Mutating an antibody Fv against an ant MADF domain protein

The target is the MADF domain-containing protein of Trachymyrmex cornetzi, possibly just one domain of it: MEKEEEFDYSNTYDASPDDLELIKLVRSNPGLWNNSLKIYNKIEEKNLVWSMIGQNLSTPLSGLDAQKKFSNLRSTFGRLYKKVVQSQPKSGSAGNHPVYIPSWPLYNELLFLKDAIKPRK

The starting heavy and light chains, each numbered sequentially, are: VH: QVQLQQSGAEVKKPGSSVKVSCKASGGTFSNYAISWVRQAPGQGLEWMGGIIPIFGTTNYAQKFQGRVTITADESTSTAYMELSSLRSEDTAVYYCAQRDAYSTYFEYWGKGTLVTVSS VL: SYVLTQPPSASGTPGQRVAISCSGSNSNKRGGIVHWYQQLPGAAPKLLIYSFGLRASGVPDRFSGSNSGTSASLAISRLQSEDEADYYCAATDIRTDRTVFGGGTKVTVL

All the structures and binding effects described here come from prediction, and none has been measured.

The first design makes the mutation light I94V in CDR-L3, where the isoleucine packs against target K24. Predicted binding is weaker, and the isoleucine stays. Valine is one methylene shorter and only grazes K24. A lysine offers a long hydrocarbon stem beneath its charge, and it probably takes the extra reach of isoleucine to lie against it.

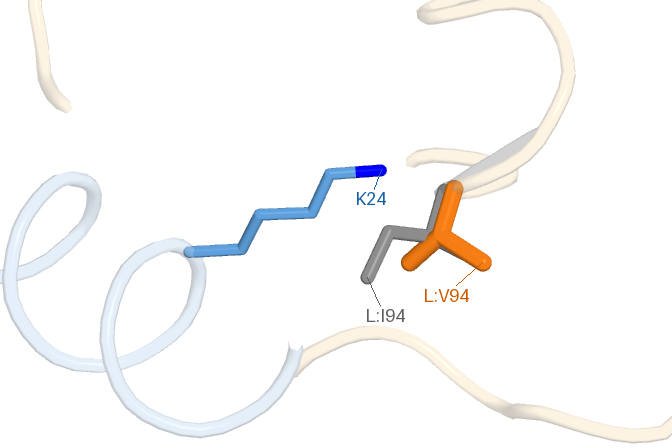
Light I94V beside target K24, with the old side chain in gray, the new one in orange and the target in blue. These views use one predicted model apiece and draw its polar contacts as dashes; a bond that most other predictions lack is treated as absent in the text.

Light L54F, in CDR-L2, replaces a leucine that rests on target E45. The result is a large predicted loss, so the leucine is kept. The model no longer places the antibody with any confidence, which leaves no new contacts to inspect. Both residues are hydrophobic, so the likely trouble is shape: a rigid, flat ring may not fit against the target helix where a branched chain does.

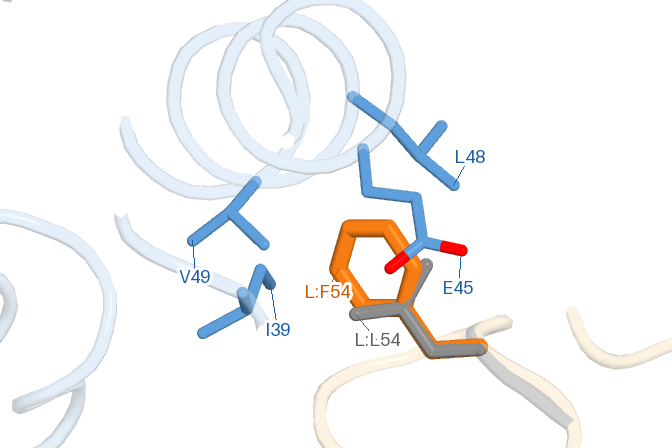
Light L54F laid onto the earlier pose, with target I39, E45, L48 and V49.

In CDR-L1, light K29Y changes a lysine that only brushes target E21 and N56. Predicted affinity hardly moves, and the mutation is not kept. The tyrosine finds no consistent partner on the target. Evidently the lysine's charge contributes little despite the nearby glutamate, or the ring would have been a poorer substitute.

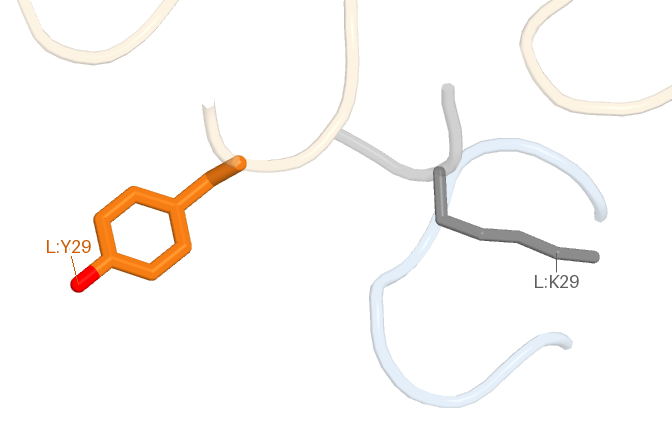
Light K29Y, with no target residue close enough to draw.

The next design combines heavy D100A, light I33S and light I94E. Heavy D100, in CDR-H3, just reaches target P30, while light I33 in CDR-L1 packs on target L25 and light I94 on target K24. By the model, this design is far less likely to bind, and it is dropped. No reliable pose emerges. Making both isoleucines polar plausibly strips the hydrophobic cover from that helix, and the chance of pairing a glutamate with K24 does not rescue it. Still, the blame cannot be divided among three mutations.

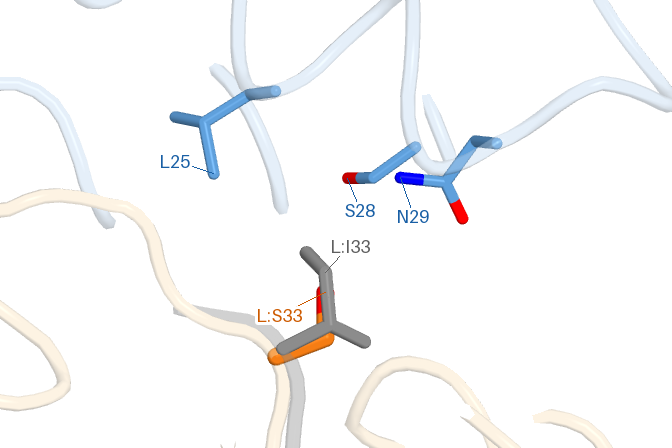
Light I33S laid onto the earlier pose, with target L25, S28 and N29.

Light R98T alters a CDR-L3 arginine that has no regular contact with the target. Predicted binding is essentially unchanged, and the starting design remains the best design so far. The threonine makes no steady contact either, as one would expect of a position outside the binding surface.

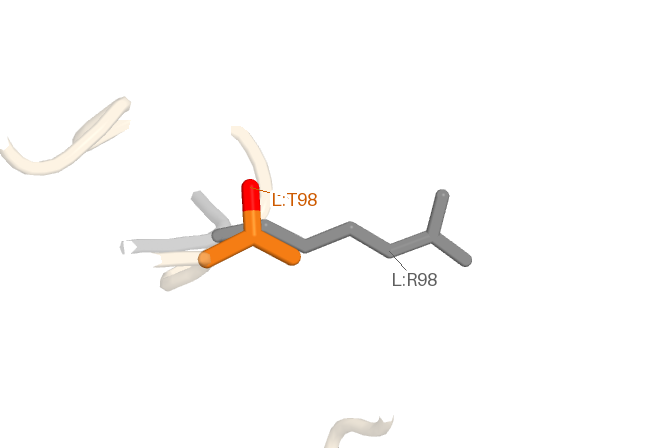
Light R98T, with no target residue in drawing range.

Heavy N31D, light K29Q and light I33R are then made together. Heavy N31, in CDR-H1, has no stable target contact, light K29 lies at the fringe of target E21 and N56, and light I33 sits on target L25. Predicted affinity falls sharply, and none of the three is retained. The pose is too uncertain to read. I33R is the natural suspect, since it puts a long, charged side chain where a hydrophobic one met a leucine, but it is not tested alone.

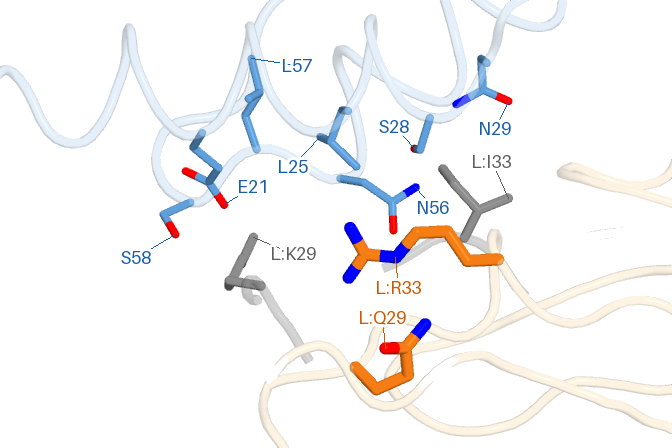
Light I33R and K29Q, with target residues including E21, L25, S28, N29 and N56.

Another design joins light K29V, F52H and L54K. Besides the lightly engaged lysine, it changes two CDR-L2 packing residues: light F52, which lies on target M52 and N56, and light L54, on target E45. Predicted binding is much weaker, and the design is set aside. The model cannot settle on a binding position. Histidine is smaller and more polar than phenylalanine, and lysine brings a charge, so the loop may have lost too much of its nonpolar face, though the individual effects are unknown.

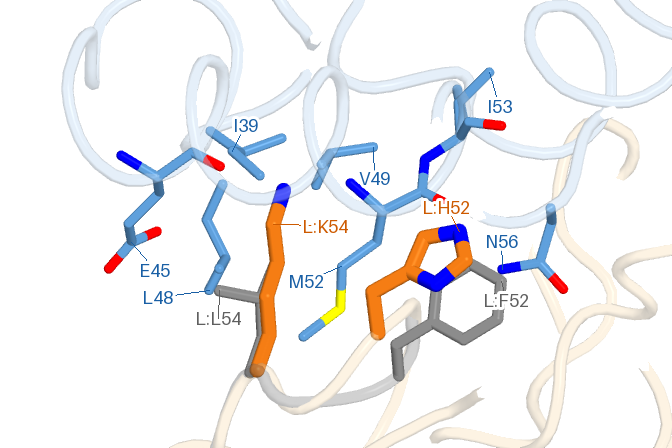
Light F52H and L54K laid onto the earlier pose, with target residues including E45, V49, M52 and N56.

Light I94R returns to the isoleucine that packs on target K24. This brings a large predicted loss, and the starting design stands. There is no trustworthy pose, but arginine would set a bulky positive group beside a positive lysine. Taken with the valine result, this suggests that the site prefers an uncharged side chain of about isoleucine's size.

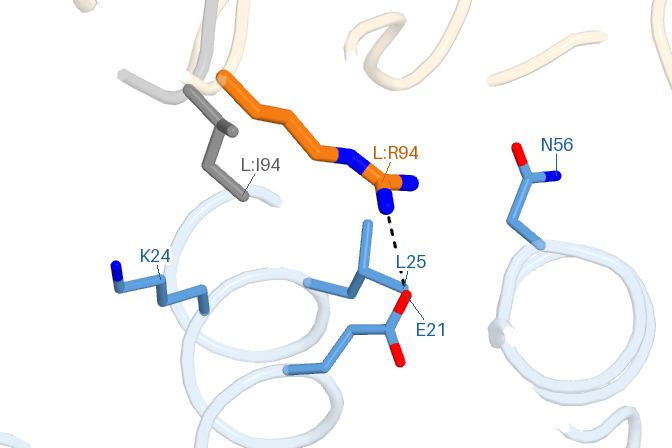
Light I94R with target E21, K24, L25 and N56.

Light K29L puts leucine in place of the lysine that skims target E21 and N56. Predicted affinity rises, and this becomes the best design so far. The backbone of light L29 now hydrogen bonds to target N56, as does that of light G32, while light R30 bonds to the backbone of target Q55 and L57. None of these bonds uses the leucine side chain, so it probably helps CDR-L1 adopt a shape that suits the end of this helix. Removing the charge is unlikely to be the whole reason, because tyrosine did that without benefit.

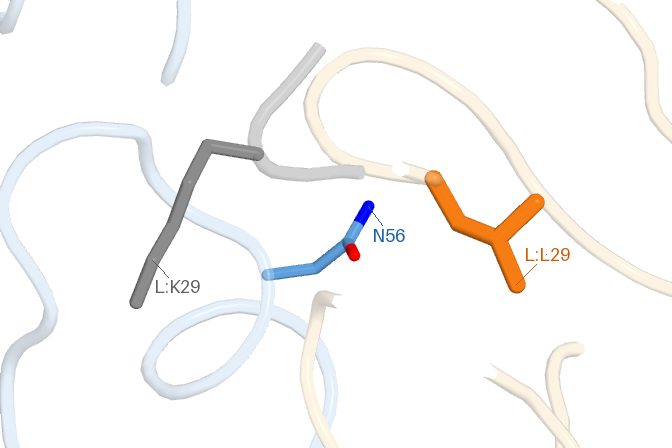
Light K29L near target N56.

On that background come heavy S103G, light G32F and light G53V. Heavy S103, in CDR-H3, packs on target P30, light G32 bonds through its backbone to target N56, and light G53 in CDR-L2 barely reaches target L48 and M52. The trio gives a predicted gain, and all three are carried forward. Light V53 now packs on M52, light F32 keeps the backbone bond to N56, and light G31 adds another. Meanwhile heavy G103 only grazes target S28 and P30, light R30 loses its bond to Q55, and light F52 comes off N56. Valine against methionine is an appealing explanation, as it supplies nonpolar surface that glycine lacks, but no design isolates it.

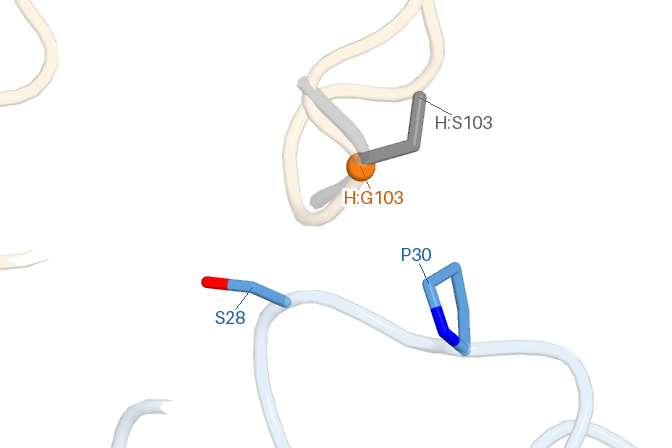
Heavy S103G with target S28 and P30.

Heavy G56D introduces an acid in CDR-H2, at a glycine with no steady target contact. The design is about as likely to bind as before, by the model, and is not adopted. The aspartate also stays clear of the target. Light R30 regains its bond to the backbone of target Q55, but that is on the other chain and may simply reflect a mobile arginine.

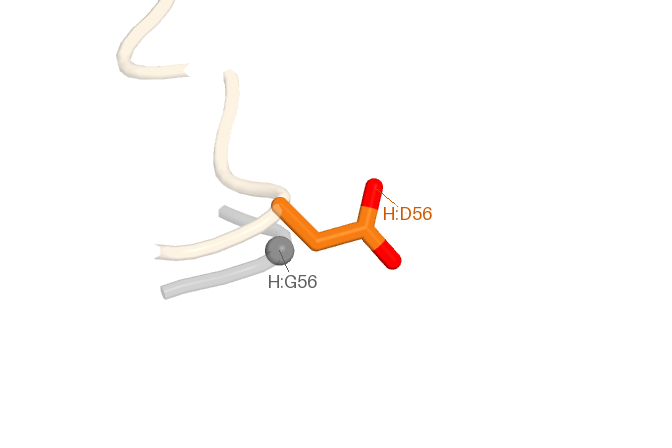
Heavy G56D, with no target residue near enough to show.

Light D93N swaps an acid for its amide at a CDR-L3 position that does not engage the target. Predicted affinity holds level, so the aspartate remains. The asparagine finds no partner, and although light V53 picks up packing on target L48, no benefit follows. The charge here appears to matter little.

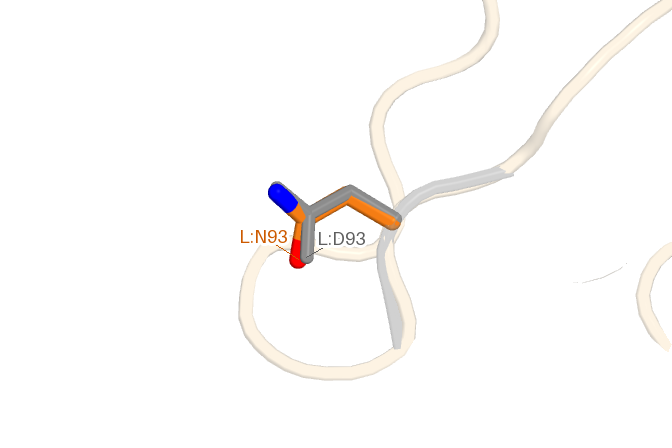
Light D93N, with no target residue drawn.

Light V34T places a hydroxyl on a CDR-L1 side chain that makes no consistent target contact. Predicted binding is stronger, making this the best design so far. The threonine does not engage the target either, but the contacts around it shift. Light R30 bonds to the backbone of target Q55, light F52 returns to target N56, and the framework residue light N67 hydrogen bonds to N56, while the backbone bonds from light G31 and F32 to N56 drop out in this comparison. A small adjustment of the loop is plausible, though the contacts do not show why the exchange is favorable.

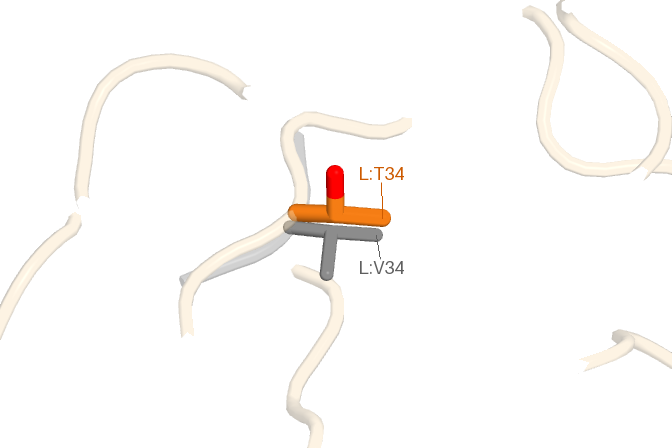
Light V34T, with no target residue within drawing distance.

Light F32S removes a ring that now only just touches target N56. There is no appreciable predicted change, and the phenylalanine is kept. The serine grazes target L25 and N56, light V53 gains packing on target L48, and heavy Y102 loses it on target F112. The ring therefore looks dispensable, which argues against it as the source of the earlier three-mutation gain.

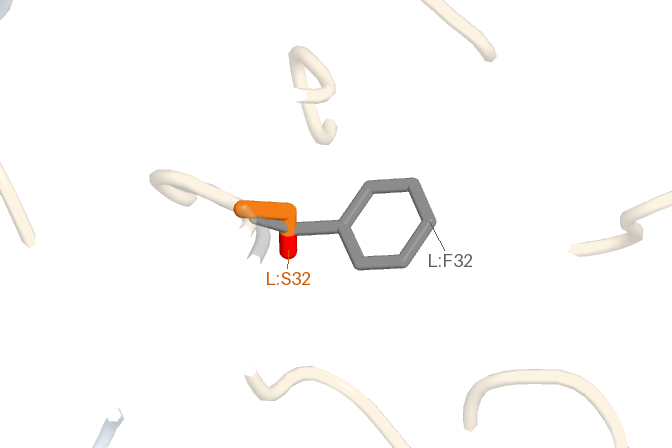
Light F32S, with no target residue close enough to appear.

Heavy T104L is combined with light F52G and L54K. Heavy T104, in CDR-H3, barely meets target S28, light F52 packs on target M52 and N56, and light L54 by now lies against target I39, E45 and V49. Predicted affinity drops steeply, and the design is rejected. The antibody moves to a different pose, with heavy L104 on E45 and V49, light K54 forming salt bridges to target E44 and E45, and light G52 out of contact. Those ion pairs look attractive, but they probably cannot repay the lost CDR-L2 packing. Again, no single mutation can be held responsible.

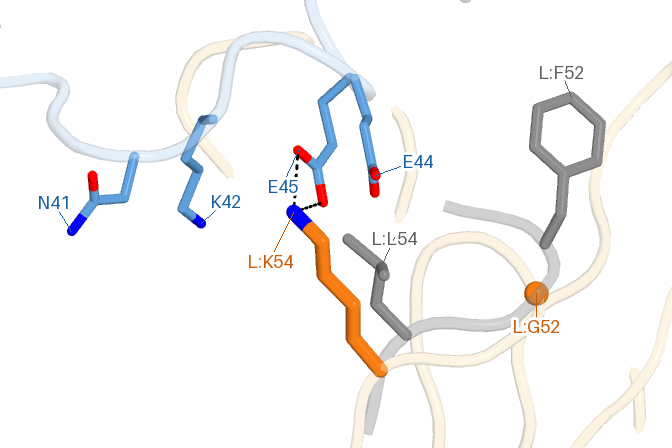
Light L54K and F52G in the new pose, with target N41, K42, E44 and E45.

The best design overall carries heavy S103G and light K29L, G32F, V34T and G53V. Its predicted binding is far stronger than at the start, and its interface is modelled with confidence. Its sequences are: VH: QVQLQQSGAEVKKPGSSVKVSCKASGGTFSNYAISWVRQAPGQGLEWMGGIIPIFGTTNYAQKFQGRVTITADESTSTAYMELSSLRSEDTAVYYCAQRDAYGTYFEYWGKGTLVTVSS VL: SYVLTQPPSASGTPGQRVAISCSGSNSNLRGFITHWYQQLPGAAPKLLIYSFVLRASGVPDRFSGSNSGTSASLAISRLQSEDEADYYCAATDIRTDRTVFGGGTKVTVL

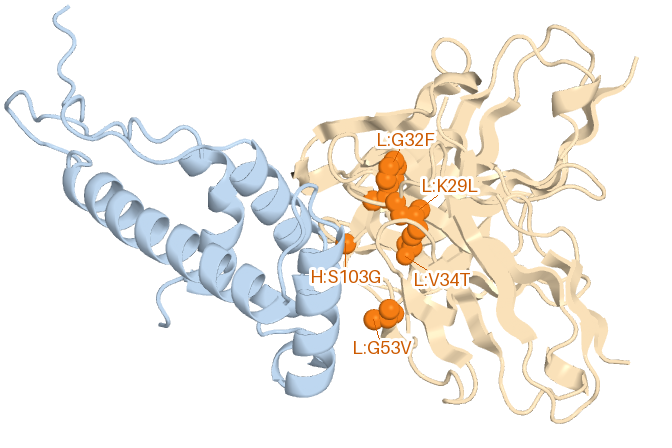
The whole final complex, with the target in pale blue, the antibody in pale orange and the mutated side chains as orange spheres.

The predictions favor a binder that covers this target's helices with well-fitted nonpolar side chains, mostly from the light chain. That means isoleucine at light 94 against target K24 and L25, and leucine at light 54 against target I39, E45 and V49. Less directly, they support phenylalanine at light 52 and valine at light 53 over target M52, and isoleucine at light 33, which ends up on target S28. Heavy Y102 lays its ring among target R27, P30, W33 and F112, and light S51 hydrogen bonds to target N29, although neither is tested by mutation.

Around target Q55, N56 and L57, the predictions favor hydrogen bonds, supplied by light R30, N67 and the S68 backbone. The light G31 backbone also bonds to N56 in the final model, though that contact comes and goes. Leucine at light 29 and threonine at light 34 seem to help indirectly, by shaping CDR-L1. The mutations to avoid are valine or arginine at light 94, phenylalanine at light 54, and combinations that trade the packing residues at light 33, 52 and 54 for polar, charged or tiny ones, even when a salt bridge seems within reach.